# Stepwise replacements in a minibinder for a restriction-modification specificity protein

The target is a bacterial type I restriction modification DNA specificity domain-containing protein.

Target sequence: MQDVLKWCSGIKELNPLKLDELSDESENKYPFYGQAIINNGIISYHNLRREVLNNPDGRPTILIHSNNQNIVYLESPFYLKDGHGATSVLQSEKLDKYTAFYLMTAIKKVIEKRFNYNAKATKIGLKETEIQLPIQNGQIDYTFMSDFIRAVEKLVIKDLVIWADKKIAATKEVVAR

Starting binder sequence: PPKFFKAFSGFSKEQLKRRIKRLEKKLKESTDDFEKFVIEAELLLLDQSIFSLDQQEYYAEEANN

Here is the predicted structure of the unmutated complex.
Amino acid sequence: MQDVLKWCSGIKELNPLKLDELSDESENKYPFYGQAIINNGIISYHNLRREVLNNPDGRPTILIHSNNQNIVYLESPFYLKDGHGATSVLQSEKLDKYTAFYLMTAIKKVIEKRFNYNAKATKIGLKETEIQLPIQNGQIDYTFMSDFIRAVEKLVIKDLVIWADKKIAATKEVVAR
Amino acid sequence: PPKFFKAFSGFSKEQLKRRIKRLEKKLKESTDDFEKFVIEAELLLLDQSIFSLDQQEYYAEEANN
């Protein structure tokens, strides 16, 4: 993993009981992430002082939580709940919507087998984790990864249309009787 | 308002959730590693799309209040 993704430094972690002390109504509201699986890990939305904001440029980012191995994708600034560094915040110059979802799928496949509540996905454990990626001419084939995810999106859309058509056909059959 | 993840425009959350349920059943029944990888990618994209719709609703409600 560490050959493909970089752990961000300088991540600010906040005590949820002290958020009111950081309130700044002049700022926009941004998501406050915790380690819960529910709501993509977002606990709440807040407008806090600028100095505690992570990812101010809204770069594509992957979060991996050590306790439950939850993987989150975001392209926004965010606040992070204090977990004593339990959350990996990952970025790359090659990371975008399409390469991110390929990477997340590959990572999820491996970490679900390797880590659990008793074997947490720590930063060290994740850095040593090997994931299988497509290779072209000895290099990671990011074009293949992007094209693959675009094809997966089309597959989902095709099925959604097929099921909508089945519902319409079933309704016409009942009415025709 | 922030930039929202966009996929599967024109489909409701209910339609997306029904697709998730069908895919979860397919995943449990699958014995092919490539098929499992494709299904997992489909599920991740669907989950993110539903989440994006929830975020859009939150910010739209915020603007009205």

All structures and binding changes here are computed predictions, unconfirmed by measurement.

## 1. Glu40 to Ala and Leu45 to Ile

Do these binder replacements compromise predicted binding?

Result: Yes, it is compromised. Both lie in the binder's second helix. Ala40 loses glutamate's salt bridge to target Lys108, while Ile45 keeps target Phe101 and Val152 but no longer reaches Ile149. Either loss could be responsible.

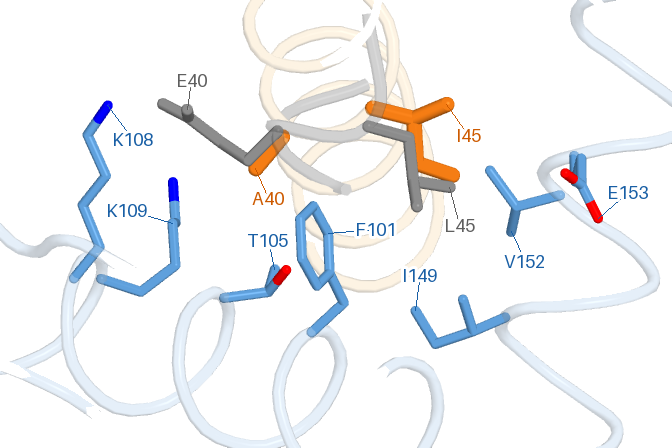
Glu40 to Ala and Leu45 to Ile, with old side chains gray, new ones orange, and target residues including Phe101, Lys108 and Ile149 blue. The close-ups each come from a single predicted structure, whose polar contacts are dashed; some don't hold up in repeat predictions, and the text doesn't count them.

## 2. Leu44 to Tyr and Leu46 to Gly

Is there any predicted binding penalty from this pair?

Result: Yes, a large one. Tyr44 retains leucine's contacts with target Phe101, Met104 and Thr105 and adds Lys108, but Gly46 has no side chain to cover target Val156. Glycine may also loosen the helix, though tyrosine's bulk could share the blame.

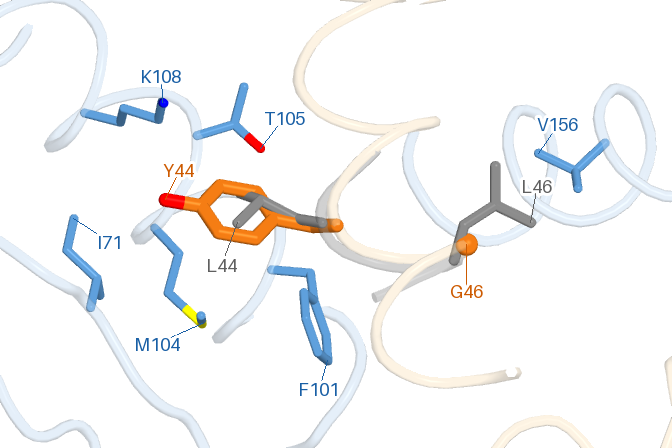
Leu44 to Tyr and Leu46 to Gly, with target Phe101, Met104, Lys108 and Val156.

## 3. Phe11 to Leu and Leu16 to Tyr

Is this variant predicted to be affinity-enhancing, affinity-reducing or neutral?

Result: Affinity-reducing. Position 11, in the binder's opening loop, and position 16, in its first helix, both still touch target Leu160. Elsewhere, a salt bridge to target Glu75 and hydrogen bonds involving target Lys97 and Tyr73 disappear, so the cost may be indirect.

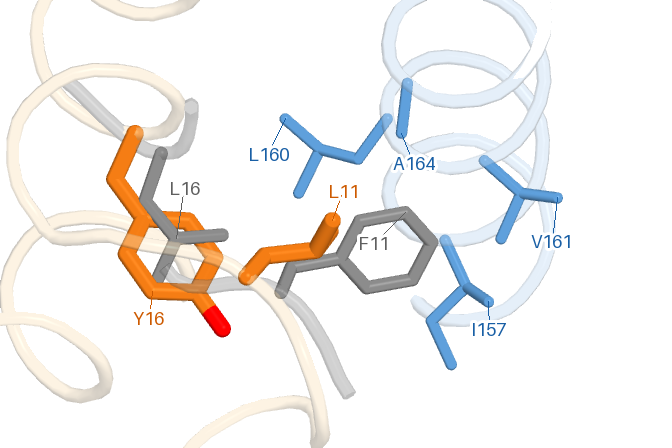
Phe11 to Leu and Leu16 to Tyr, with target Ile157, Leu160 and Val161.

## 4. Arg22 to Ile and Leu45 to Phe

How does predicted affinity change with these replacements?

Result: It falls. Phe45 keeps leucine's partners and adds target Glu153. In the first helix, Ile22 gives up arginine's salt bridge to target Asp159 and its contact with Trp163. That loss may outweigh the gain, or the new ring may fit poorly.

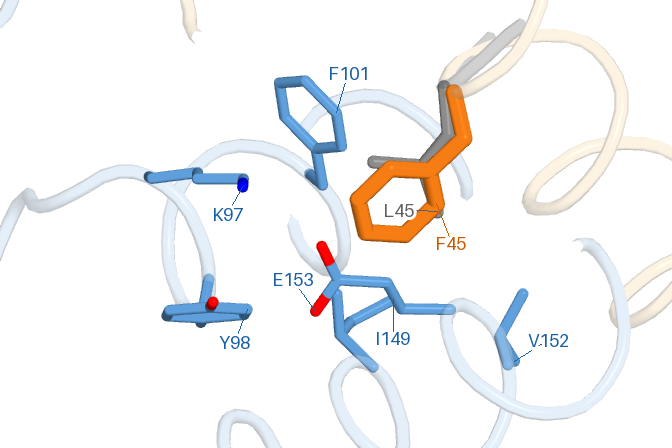
Leu45 to Phe, with target Phe101, Ile149, Val152 and Glu153.

## 5. Arg19 to Glu

Does this replacement raise predicted binding?

Result: It does, and Glu19 is carried forward in the best design so far. The contacts do not explain why: the residue still lies against target Asp159 and Leu160, but a salt bridge with Asp159 becomes a pairing of like charges. One possibility is that the first helix, rich in lysine and arginine, benefits from less positive charge.

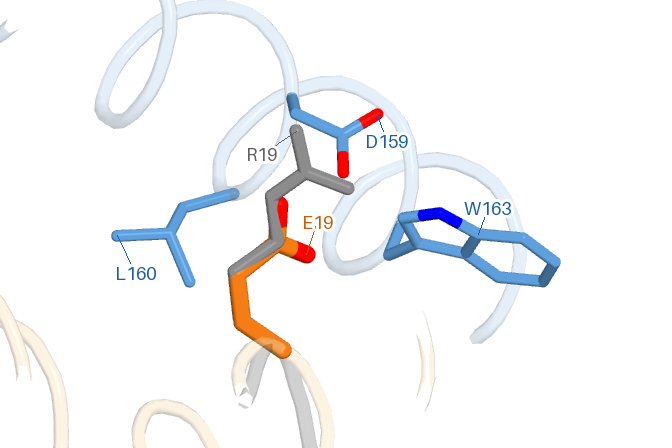
Arg19 to Glu, with target Asp159, Leu160 and Trp163.

## 6. Tyr59 to Ala

Is this variant predicted to bind better than the best design so far?

Result: No, it is predicted to bind worse. Late in the second helix, tyrosine rests against target Tyr45 and hydrogen-bonds to the backbone of target Lys29. Alanine does neither, suggesting that the ring and its hydroxyl help secure this end.

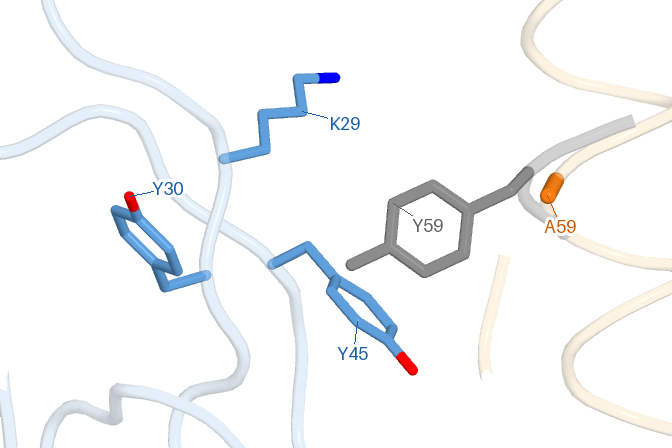
Tyr59 to Ala, with target Lys29, Tyr30 and Tyr45.

## 7. Thr31 to Lys

Does this replacement compromise predicted binding?

Result: No, it stays about the same, and Thr31 remains. Neither side chain makes lasting contact with the target from this loop between the helices, which probably explains the tolerance.

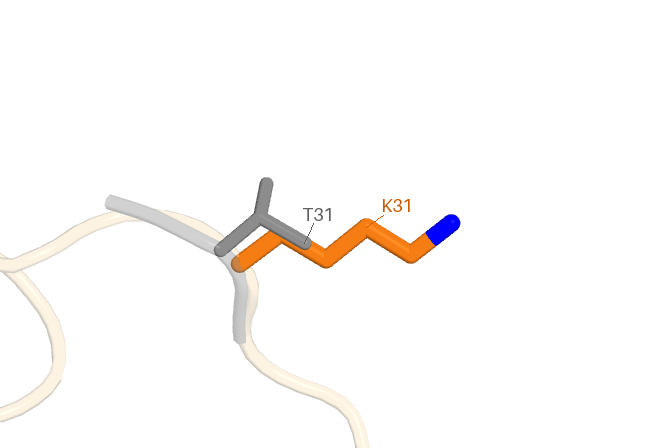
Thr31 to Lys, with no target residue near enough to draw.

## 8. Leu45 to Asp and Leu46 to Asn

Does this pair carry a predicted binding penalty?

Result: Yes, a large one. The leucines cover target Phe101, Ile149, Val152, Glu153 and Val156. Asp45 only grazes Phe101, Asn46 loses contact, and the binder shifts position. Short polar side chains likely suit this mostly hydrophobic surface poorly, since burying them strips away their water.

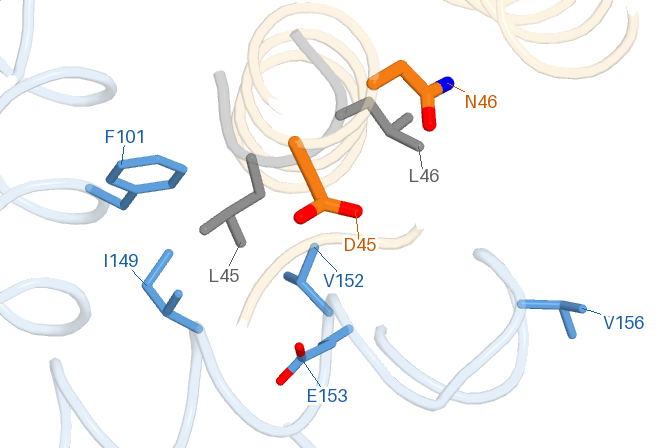
Leu45 to Asp and Leu46 to Asn, with target Phe101, Ile149, Val152 and Val156.

## 9. Arg22 to Tyr

Would the predicted effect be affinity-enhancing, affinity-reducing or neutral?

Result: Neutral, so Arg22 stays. In the model of the best design so far, arginine lies against target Trp163 without its earlier salt bridge. Tyrosine preserves that contact, which the isoleucine in step 4 lost, so a long or flat side chain may be enough.

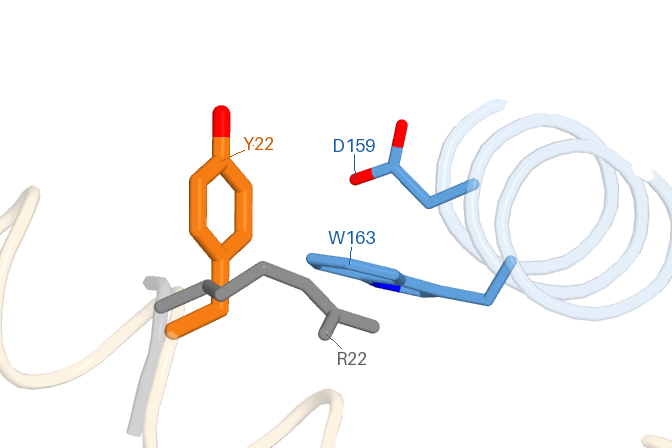
Arg22 to Tyr, with target Asp159 and Trp163.

## 10. Glu42 to Leu and Glu62 to Tyr

What happens to predicted affinity with these second-helix replacements?

Result: It falls sharply. Leu42 touches target Val152 and Val156 just as glutamate does, while Tyr62 trades a salt bridge with target Lys29 for a glancing contact. Binder Phe8 and Leu16 also lose target Leu160, and Arg22 loses Trp163, suggesting a wider disturbance.

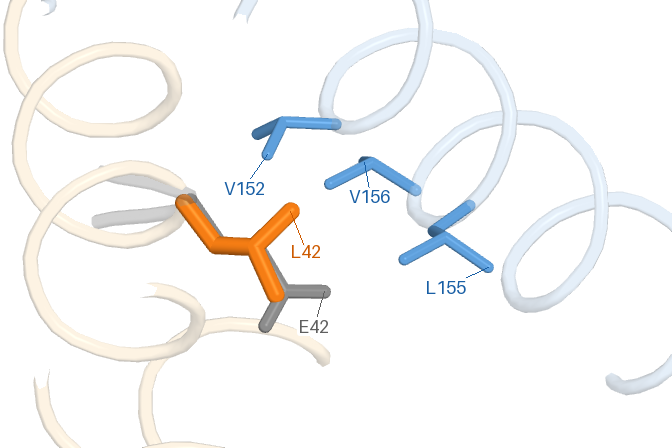
Glu42 to Leu, with target Val152, Leu155 and Val156.

## 11. Glu19 to Val

Does this replacement raise predicted binding?

Result: It doesn't; predicted binding is flat, and Glu19 stays. Valine keeps the contacts with target Asp159 and Leu160 without a like charge beside Asp159. Step 5's gain may therefore owe more to removing arginine than to adding an acid.

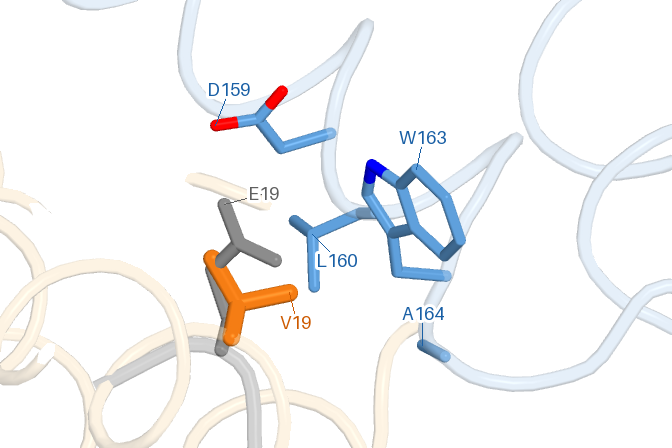
Glu19 to Val, with target Asp159, Leu160 and Trp163.

## 12. Lys6 to Phe and Glu40 to Arg

Is this variant predicted to be the better binder?

Result: No, it is predicted to be far worse. The binder docks differently: position 6 loses its backbone hydrogen bond to target Lys97, and Arg40 ends up against target Val156. Reversing the charge that paired with target Lys108 could disfavor the original arrangement, but Phe6 may contribute too.

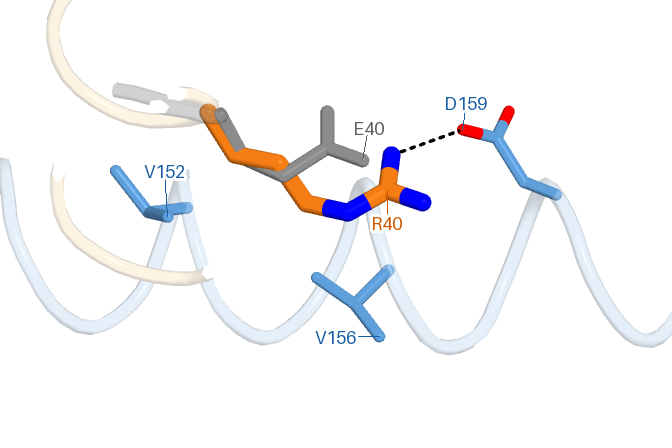
Glu40 to Arg, with the old binder laid onto the new pose beside target Val152, Val156 and Asp159.

## 13. Asp33 to Ile and Glu42 to Leu

Do these replacements compromise predicted binding?

Result: Yes, severely. Position 33, early in the second helix, stays clear of the target, and Leu42 keeps target Val152 and Val156. As in step 10, binder Leu16 loses target Leu160 and Arg22 loses Trp163. The repeat points toward Leu42, although it is never tested alone.

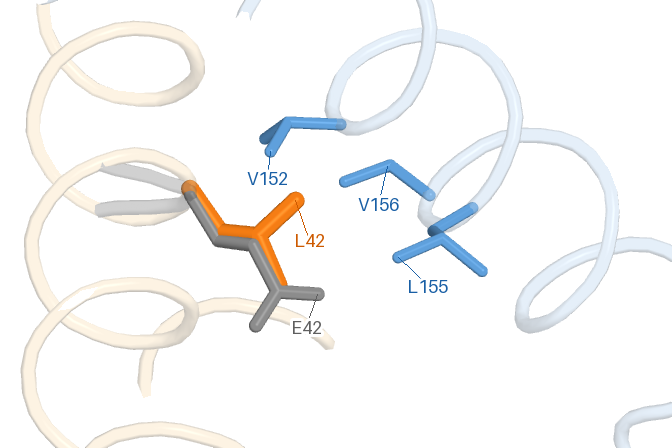
Glu42 to Leu, with target Val152, Leu155 and Val156.

## 14. Phe8 to Tyr

Is any binding penalty predicted for this replacement?

Result: Yes, there is a penalty. The loop's ring still meets target Glu153, Val156 and Ile157 but loses Leu160, and binder Lys6 loses its backbone hydrogen bond to target Lys97. The added hydroxyl may sit awkwardly on this largely nonpolar patch and nudge the loop.

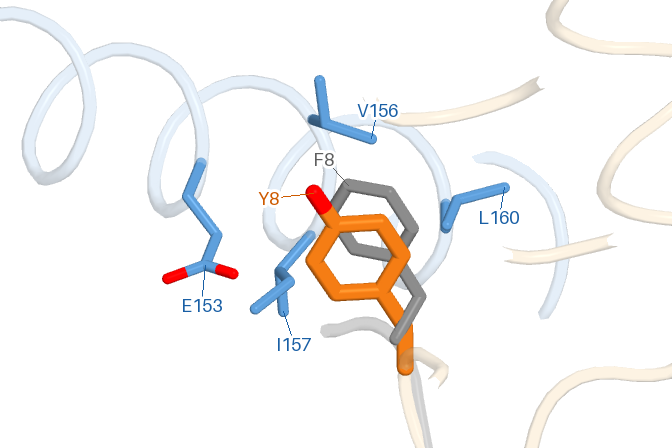
Phe8 to Tyr, with target Glu153, Val156, Ile157 and Leu160.

## 15. Phe4 to Leu and Asp54 to Asn

Is this variant predicted to be affinity-enhancing, affinity-reducing or neutral?

Result: Affinity-enhancing, and both replacements are kept. Neither old residue holds a steady target contact. Leu4, in the opening loop, brushes target Glu75, and Asn54, in the second helix, brushes target Asn39. Binder Pro2 gains target Tyr30 and Ser76, while Gln55 takes over target Ile42 from Phe51. The benefit may come from this resettling, and neither replacement can be credited alone.

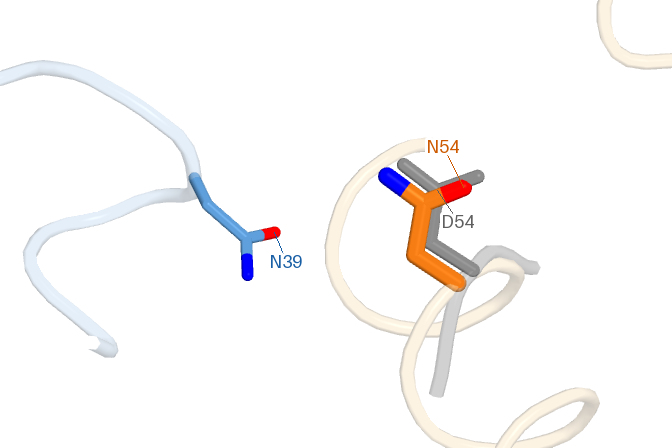
Asp54 to Asn, with target Asn39.

## What the predictions favor

The best design overall carries Arg19 to Glu, Phe4 to Leu and Asp54 to Asn. It is predicted to bind better than the starting design, with a confidently modelled interface.

Final binder sequence: PPKLFKAFSGFSKEQLKREIKRLEKKLKESTDDFEKFVIEAELLLLDQSIFSLNQQEYYAEEANN

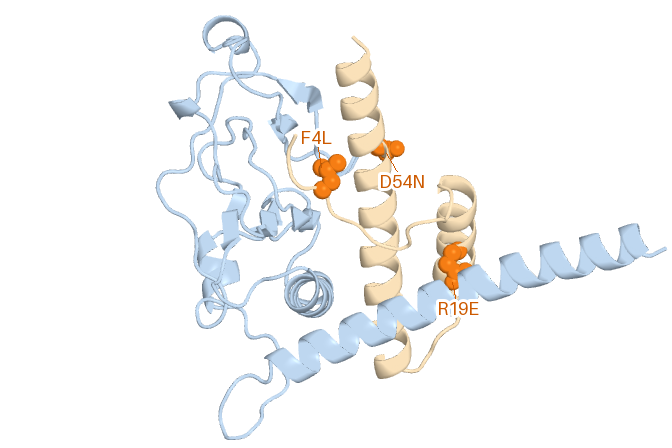
The final complex, target pale blue and binder pale orange, with side chains that differ from the start as orange spheres.

The predictions favor a hydrophobic center, with binder leucines 44, 45 and 46 covering target Phe101, Met104, Ile149, Val152 and Val156. Binder Phe8, Phe11 and Leu16 extend that cover to target Leu160. Binder Phe5, Phe34 and Phe37 add aromatic contacts, though no step tests them.

Around this center, the models favor Tyr59 against target Tyr45 and a long or aromatic residue at 22 against target Trp163. Glutamates at 40, 42 and 62 appear worth keeping, on evidence from paired replacements only, with 40 and 62 meeting target Lys108 and Lys29. Glutamate or valine suits position 19, and Leu4 with Asn54 is favored as a pair.

The predictions argue against short polar residues or glycine in the hydrophobic center, a hydroxyl on the ring at position 8, arginine at 19, and probably arginine at 40 or leucine at 42.